Q: One tyrosine on a target helix is ringed by histidine, proline and leucine side chains from the binder. The target is a reverse transcriptase Ty1/copia-type domain-containing protein from Austropuccinia psidii MF-1, and its partner is a 65-residue minibinder.

Target: MTVTSNKIQKFKSLIMKKFEMEDLGPANFVLGIKLTQDKVARKIFLLQTSYINNLLSEYGMSECKPVATPMVANSKISAASDTDQKQFLSLSKNYRQAIGKISYLQVATRPDLAFVTSQLSQFLEKPGYSHWVTFKHLLRYLARTKNLALCLGGNNFSLY

Starting binder: GIEELVRELRDFHDELVRYYPFDRDERRRYRRIADRLERAAEHLGDAERQVFKLFIRPLKRLIEQ

Co-folded model of the target and the binder:
């Protein structure tokens, strides 16, 4: 009981000491992951608000209108037509890298993104403008939900 | 020390997200890089090693996606 609690407290203290890469800045501690602790419940929370803010800034979405869902309701995404592919190419965007960043976020702190990540990953070879629009909708969802935290309690994970 | 490992984690993240997803040969290569980083972390103190595990784990999961 107290031994487990002390281990968590010591863990938090050592993190603060050892990962002070920006002592006074936002908690862009390691790959944008911030750790917080609920000492009473003996839980550690992981969130990536900084990672999401940097992602929004990178794609020009810092002032976007947030949305409540990761995809438009009842939407189906399909292979891009040649026209859709040409339209996307004219944007000069890196679709693969964009999906890679979302995939990292999903496995790190956002398991709620598993379905949308899987759907968008089907089009890495021939992305279209419609896929990019879907990705930008996902960014609007991330803007709304950027403070969701993954809870490490006992042996299991949950979002709060 | 841990600062060097943090820089290597950042470089690893940047490469993984740029080239995601991976074929069989790429996954094998990235697993070796992850294993090397984990072995380099073995000399850290207990708390530092636990922090490292929290950050390397999602990269390893990304490799296996």
């Amino acid at each position: 009981m107290t031994v487990t609690s002390n281990k968590i407290q010591k863990f938090k203290s050592l993190i603060m000491k050892k990962f002070e890469m920006e002592d006074l800045g936002p908690a862009n501690f390691v790959l944008g992951i911030k750790l917080t602790q609920d000492k009473v419940a003996r839980k550690i929370f992981l969130l990536q608000t900084s990672y999401i803010n940097n992602l929004l800034s990178e794609y020009g979405m810092s002032e976007c209108k947030p949305v409540a869902t990761p995809m438009v309701a009842n939407s189906k995404i399909s292979a891009a037509s040649d026209t859709d592919q040409k339209q996307f190419l004219s944007l000069s965007k890196n679709y693969r890298q964009a999906i890679g960043k979302i995939s990292y976020l999903q496995v790190a702190t956002r398991p709620d993104l598993a379905f949308v990540t899987s759907q968008l990953s089907q089009f890495l070879e021939k992305p279209g403008y419609s896929h990019w629009v879907t990705f930008k909708h996902l960014l609007r969802y991330l803007a709304r939900t950027k403070n969701l935290a993954l809870c490490l309690g006992g042996n299991n994970f949950s979002l709060y | 020390g841990i600062e060097e490992l943090v820089r290597e984690l950042r470089d690893f993240h940047d490469e993984l997200v740029r080239y995601y997803p991976f074929d069989r040969d790429e996954r094998r290569r990235y697993r070796r890089i992850a294993d090397r980083l984990e072995r380099a972390a073995e000399h850290l103190g207990d708390a530092e090693r636990q922090v490292f595990k929290l950050f390397i784990r999602p990269l390893k999961r990304l490799i296996e996606q």

How do they fit together?

A: All structures and binding effects here come from a predictive model, with nothing measured at the bench. That tyrosine is target Tyr104, met by His13 on binder helix 1 and by Pro58, Leu59 and Leu62 on helix 3. Both helices also reach the target loop around Val30 and Leu31. Each mutant is compared with the parent sequence, meaning the best design so far.

Q: Binder Val17, in helix 1, rests against target Gly100 and Lys101. What does Val17→Gln do?

A: It is computed to be strongly unfavorable, and no reliable binding arrangement emerges. A glycine leaves the target's helical backbone exposed, and a compact nonpolar side chain probably fits there better than a longer, polar one.

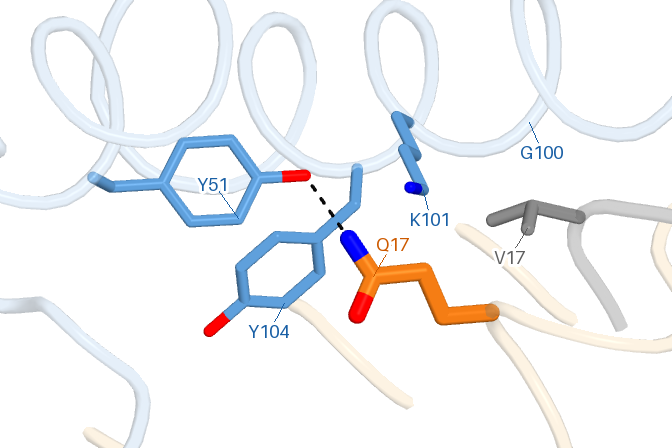
Val17→Gln is shown near target Gly100, Lys101 and Tyr104, with the old side chain gray, the new one orange and target residues blue. Throughout, dashed lines are the polar contacts of just the one model drawn; some don't hold up in repeat predictions, and the text doesn't count them.

Q: What about Val17→Trp/Pro21→Glu/Phe55→Gly? Besides that valine, it replaces a loop proline touching target Leu124 and a helix 3 phenylalanine touching target Val30 and Ile33.

A: This mutant is computed to be strongly unfavorable. The binder cannot be placed with confidence. Crowding by tryptophan or a helix loosened by glycine could contribute, but the effects cannot be separated.

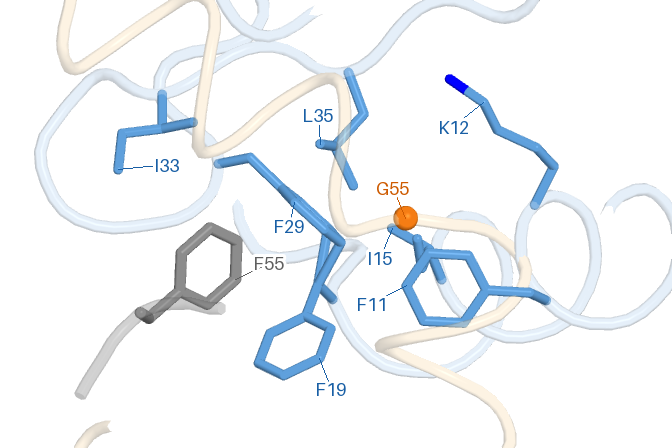
Phe55→Gly is overlaid on the parent pose, near target Phe29, Ile33 and Leu35.

Q: Binder Pro58 sits against target Tyr104, Val107 and Ala108, while binder Arg61 and Gln65 hydrogen-bond to the target's Val107 backbone and Gln106, respectively. How does Pro58→Leu/Arg61→Met/Gln65→Phe fare?

A: It is computed to be highly unfavorable, with no dependable pose. Neither methionine nor phenylalanine can donate those side-chain hydrogen bonds, which may be part of the cost.

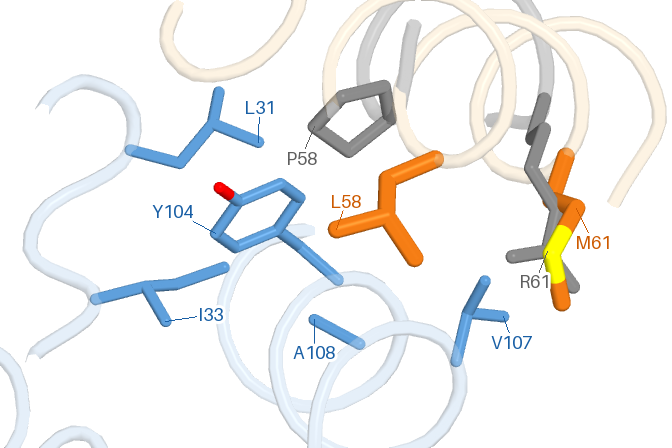
Pro58→Leu/Arg61→Met appears with target Tyr104, Val107 and Ala108.

Q: Glu48, on binder helix 3, forms a salt bridge with target Lys18. What happens with Glu48→Gly?

A: The substitution is computed to be neutral. Glycine keeps no stable contact with the target, so the bridge apparently adds little, as is common for charge pairs exposed to water.

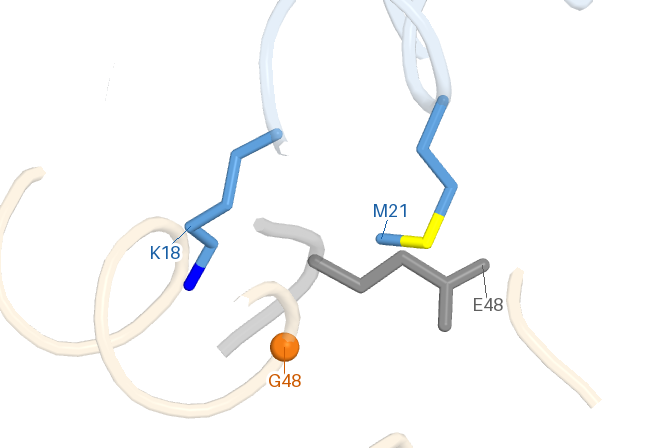
Glu48→Gly is overlaid near target Lys18 and Met21.

Q: Its neighbor Ala47 only grazes target Leu14. And Ala47→Tyr?

A: The computed result is essentially unchanged. The ring lies against target Leu14 and Lys18, but the added contact brings no evident benefit, and alanine stays.

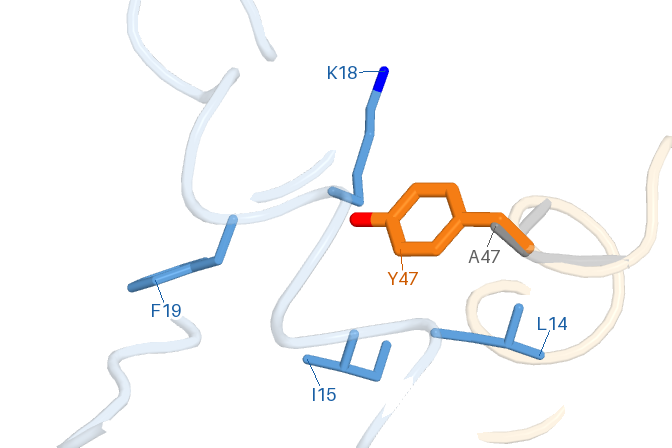
Ala47→Tyr is overlaid beside target Leu14 and Lys18.

Q: In binder helix 1, Arg10 brushes target Phe29 and Leu31. Does Arg10→Gln matter?

A: It is computed to be neutral. Glutamine touches the same residues just as lightly, suggesting that little depends on this side chain in this pose.

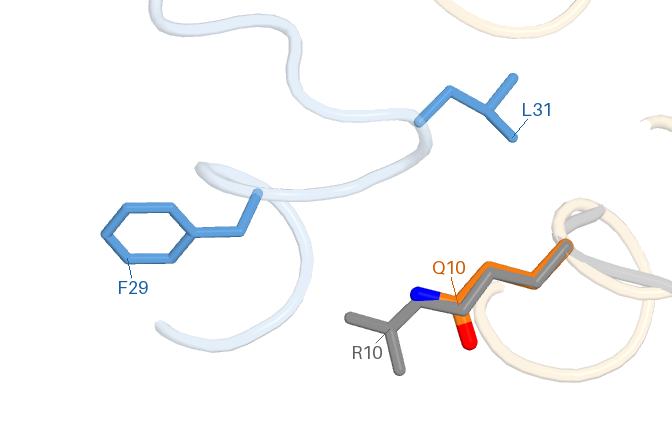
Arg10→Gln is overlaid near target Phe29 and Leu31.

Q: Val6, on the same helix, contacts target Phe19 and Val30. What comes of Val6→Arg?

A: This is computed to be favorable and enters the parent sequence. Arginine lies along target Pro26 and Val30 and hydrogen-bonds to the backbone of Pro26 and Phe29, while binder Leu54 gains target Leu152. Reaching backbone carbonyls, which valine's side chain cannot bond to, plausibly helps in this pose.

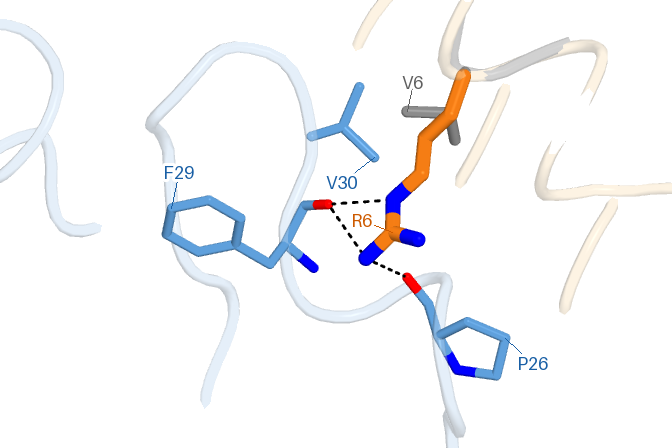
Val6→Arg is overlaid with target Pro26, Phe29 and Val30.

Q: Binder Arg61 both leans on target Val107 and bonds to its backbone. What does Arg61→Phe do alone?

A: It is computed to be strongly unfavorable, leaving the binder's placement uncertain. A ring can pack but cannot supply that hydrogen bond, so arginine likely helps anchor this end of helix 3.

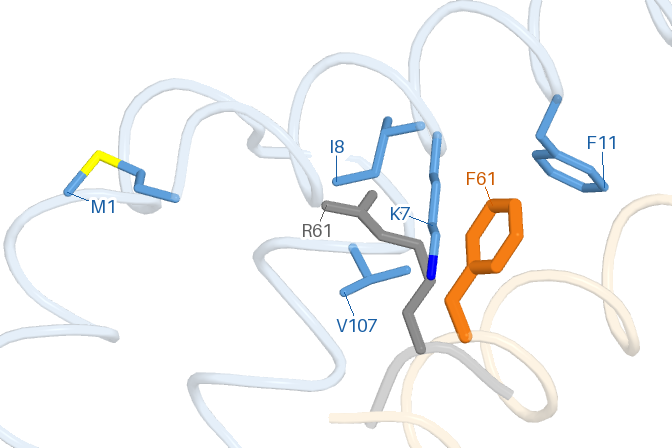
Arg61→Phe is shown with target Ile8, Phe11 and Val107.

Q: How about Val17→Leu together with changes at 6 and 50, as Arg6→Lys/Val17→Leu/Gln50→Arg? On the target, the arginine holds Pro26 and Phe29, the valine covers Gly100 and Lys101, and the glutamine touches Ile15.

A: Together they are computed to be very unfavorable. Lysine retains the backbone bonds and leucine keeps valine's partners, but binder Arg50 brings positive charge close to target Lys18. Binder Tyr20 also loses its hydrogen bonds to target Arg96 and Ser103. Repulsion or displacement by the larger leucine could be responsible; neither is isolated.

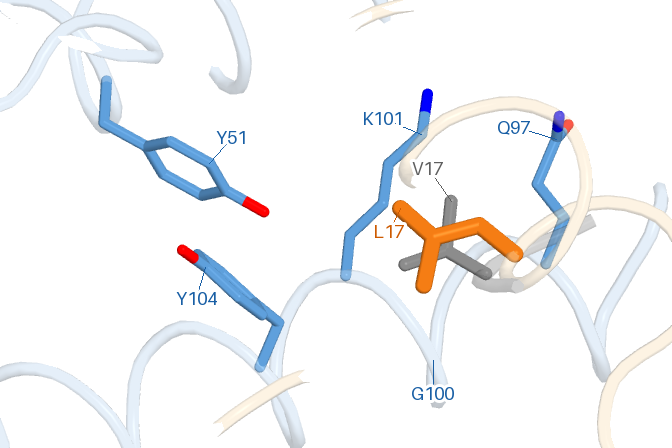
Val17→Leu appears with target Gly100, Lys101 and Tyr104.

Q: Along binder helix 3, Gln50 touches target Ile15, Val51 meets target Phe19 and Leu35, and Arg57 skims target Phe157. What of Gln50→Glu/Val51→Ala/Arg57→Glu?

A: The mutant is computed to be favorable, and all three substitutions carry forward. Glu50 rests on target Leu14 and Ile15, Ala51 makes only glancing contacts, and Glu57 has no lasting partner. Binder Glu48 and Phe52 now reach target Ala27, and Phe52 also meets target Val30. Less bulk and more negative charge may let the helix settle differently, though no single change can take the credit.

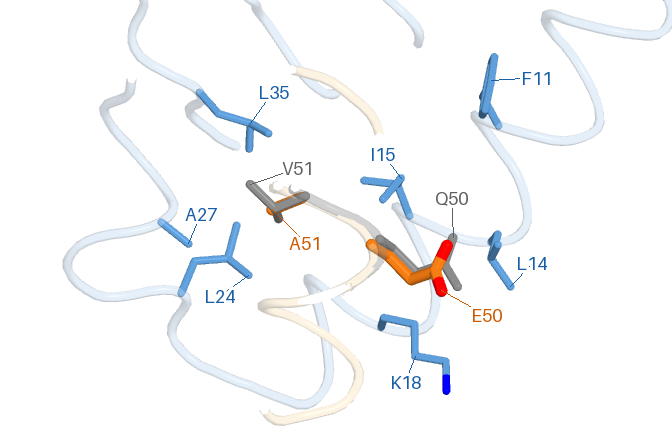
Gln50→Glu/Val51→Ala is shown with target Leu14, Ile15, Ala27 and Leu35.

Q: Binder Phe55 now lies against target Val30, Ile33 and Leu35. What does Phe55→Glu do?

A: It is computed to be favorable and joins the parent sequence. The pose shifts, with glutamate lying along target Phe29, Val30 and Leu31 and hydrogen-bonding to the backbone of the latter two. Despite its greasy side chains, this loop offers backbone NH groups that probably suit a carboxylate. Binder Ala51 and Leu54 gain contact with target Phe29, while binder Arg6 loses its bond there.

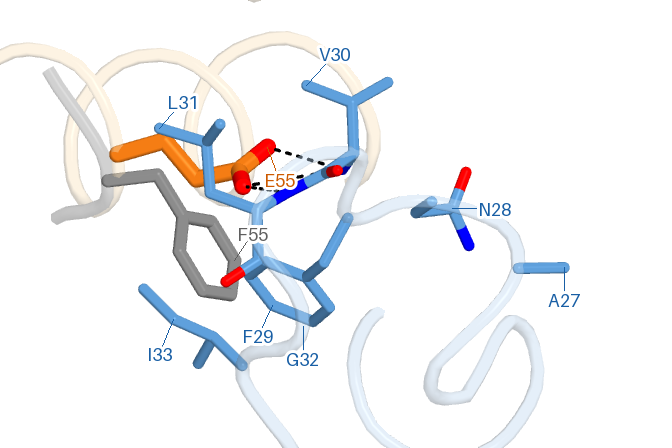
Phe55→Glu appears beside target Phe29, Val30, Leu31 and Ile33.

Q: And Ala51→Glu/Glu55→Gln/Leu62→Phe? Along with that glutamate, it changes an alanine touching target Asn28 and Phe29 and a leucine touching target Ser103 and Tyr104.

A: The combination is computed to be neutral and is not kept. Glu51 still meets target Phe29, Gln55 retains the bond to target Leu31, and Phe62 adds target Gly100. Binder Tyr20 gains a bond to target Ser121, while binder Pro58 and Gln65 lose contacts. Gains and losses may cancel.

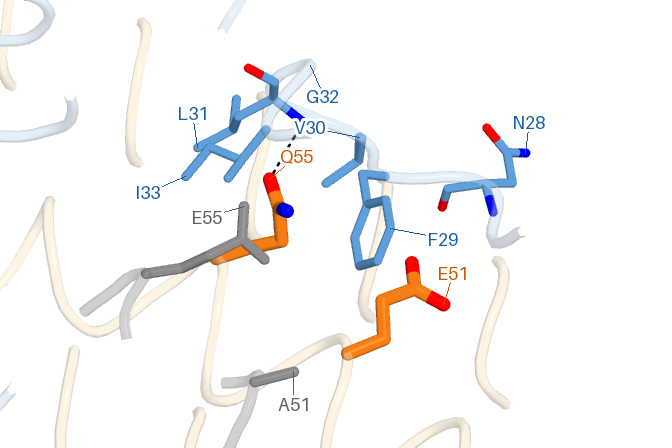
Ala51→Glu/Glu55→Gln is shown with target Asn28, Phe29 and Leu31.

Q: Binder Val17 still sits on target Gly100 and Lys101. How does Val17→Tyr fare?

A: Tyrosine is computed to be strongly unfavorable. It contacts target Gln97, Gly100 and Tyr104, and its backbone bonds to that of Gln97. However, the pose moves, and binder Arg61 and Gln65 lose their bonds to target Val107 and Gln106. The ring seems too large to fit without disturbing distant contacts.

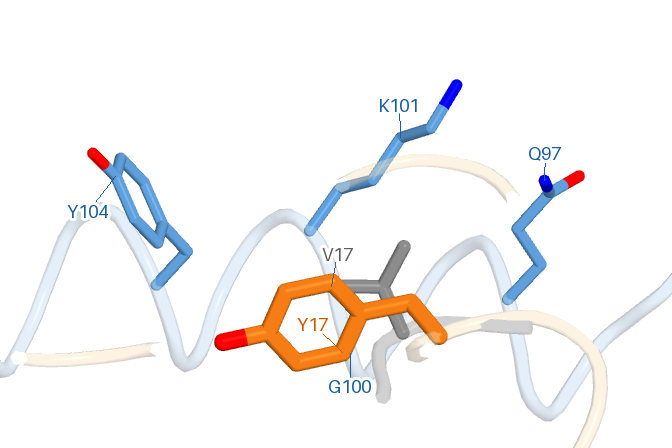
Val17→Tyr appears with target Gln97, Gly100 and Tyr104.

Q: What about Val17→Glu, at that same patch?

A: That is computed to be highly unfavorable too. The binder adopts a different pose, in which glutamate has no consistent target contact. Burying a charge over target Gly100 is probably too costly, even with Lys101 next door.

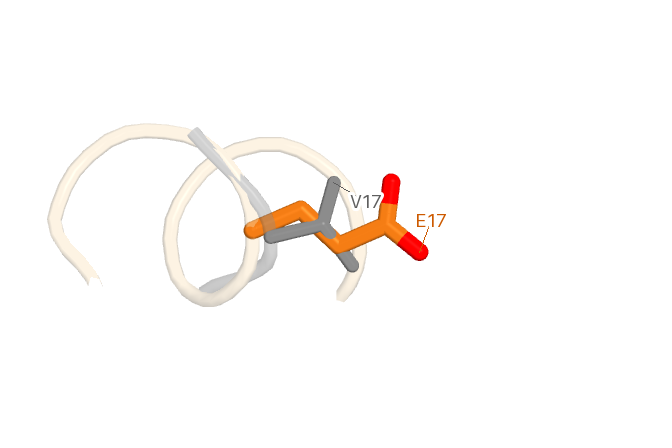
Val17→Glu is overlaid on the new pose, with no target residue near enough to draw.

Q: Binder Arg18 lightly touches target Arg96 and Gln97, while binder Arg61 and Gln65 bond to target Val107 and Gln106. What follows from Arg18→Gln/Arg61→Asp/Gln65→Asn?

A: The mutant is computed to be unfavorable. Gln18 gains hydrogen bonds to target Asn94 and Gln97, but Asp61 merely rests on target Val107, and Asn65 scarcely reaches the surface. The bonds lost near the binder's C-terminus may outweigh those gained.

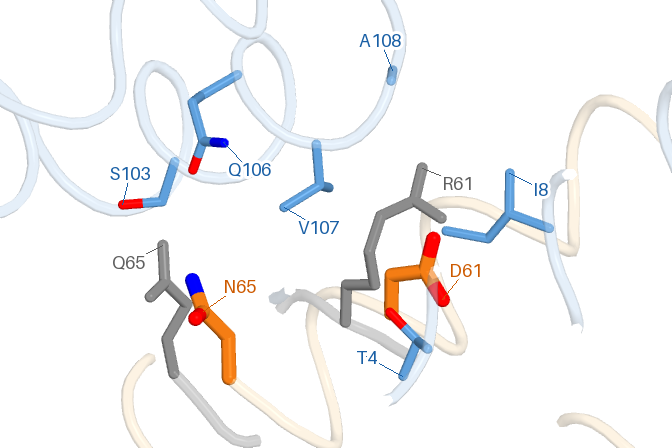
Arg61→Asp/Gln65→Asn is shown near target Gln106, Val107 and Ala108.

Q: Consider Tyr19→Glu/Tyr20→Thr/Glu55→Arg. Binder Tyr19 grazes target Arg96, Tyr20 makes a backbone hydrogen bond with it and covers target Gly100 and Ser103, and Glu55 holds the target loop. What happens?

A: This is computed to be strongly unfavorable, and no trustworthy complex results. Arginine cannot accept hydrogen bonds as glutamate does, and threonine covers less than tyrosine, but the blame cannot be divided.

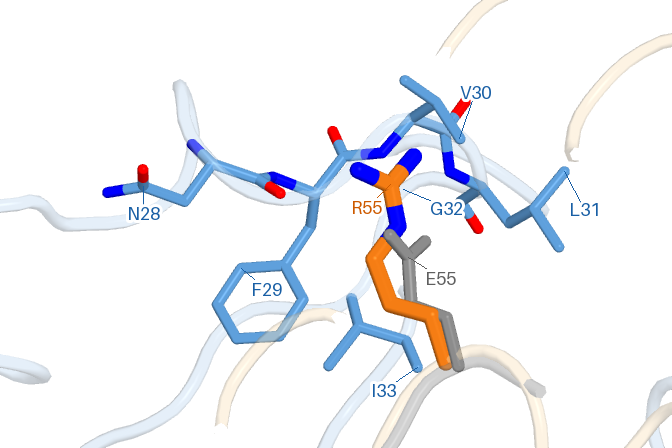
Glu55→Arg is overlaid on the parent pose, beside target Phe29, Val30 and Leu31.

Q: And Glu55→Ile alone, where glutamate bonds to target Val30 and Leu31?

A: It is computed to be very unfavorable. Isoleucine touches target Val30 and Ile33 without hydrogen bonding, and binder Leu54 moves from target Phe29 to Leu35. This resembles the phenylalanine arrangement and suggests that backbone bonding is worth more here than nonpolar packing.

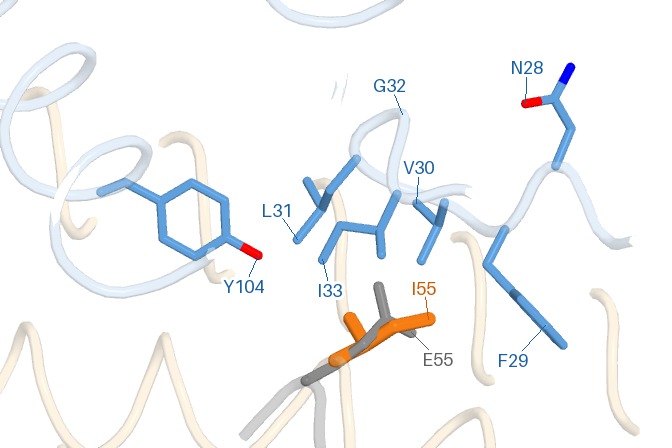
Glu55→Ile appears with target Val30, Leu31 and Ile33.

Q: In the current pose, binder Arg6 simply rests on target Val30. What does the reversal Arg6→Val do?

A: It is computed to be neutral, so arginine stays. Valine also touches target Val30, and binder Leu9 gains target Leu31, while binder positions 51, 54 and 55 lose target Phe29. Arginine's earlier advantage may have faded when the pose shifted.

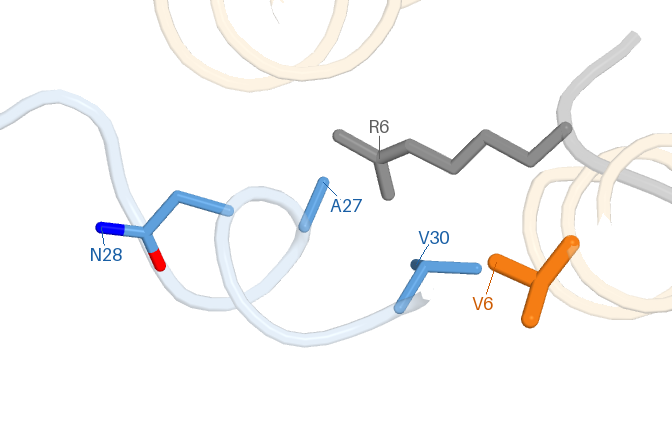
Arg6→Val is overlaid near target Ala27, Asn28 and Val30.

Q: Which design is best overall?

A: The one carrying Val6→Arg/Gln50→Glu/Val51→Ala/Phe55→Glu/Arg57→Glu. It is computed to be far more favorable than the start, with a confidently predicted interface.

Final binder: GIEELRRELRDFHDELVRYYPFDRDERRRYRRIADRLERAAEHLGDAEREAFKLEIEPLKRLIEQ

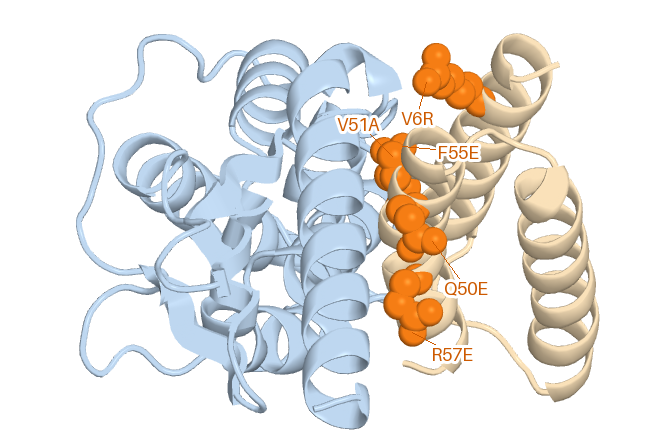
The whole final complex is shown with the target pale blue, the binder pale orange and side chains that differ from the start as orange spheres.

Q: So what does this target want from a binder?

A: The predictions favor a compact valine at binder position 17, over target Gly100 and Lys101. At binder position 55 they favor a hydrogen-bond acceptor, with glutamate best supported, facing the backbone of target Val30 and Leu31. At 61 they favor arginine, bonding to the backbone of target Val107.

Around these, binder His13, Pro58, Leu59 and Leu62 enclose target Tyr104, binder Tyr20 and Gln65 add polar contacts, and binder Glu50 pairs with target Lys17, although none of these is tested alone. Binder positions 6, 10, 47 and 48 appear more tolerant. The predictions argue against bulky or polar side chains at 17, nonpolar ones at 55, and giving up the hydrogen bond at 61.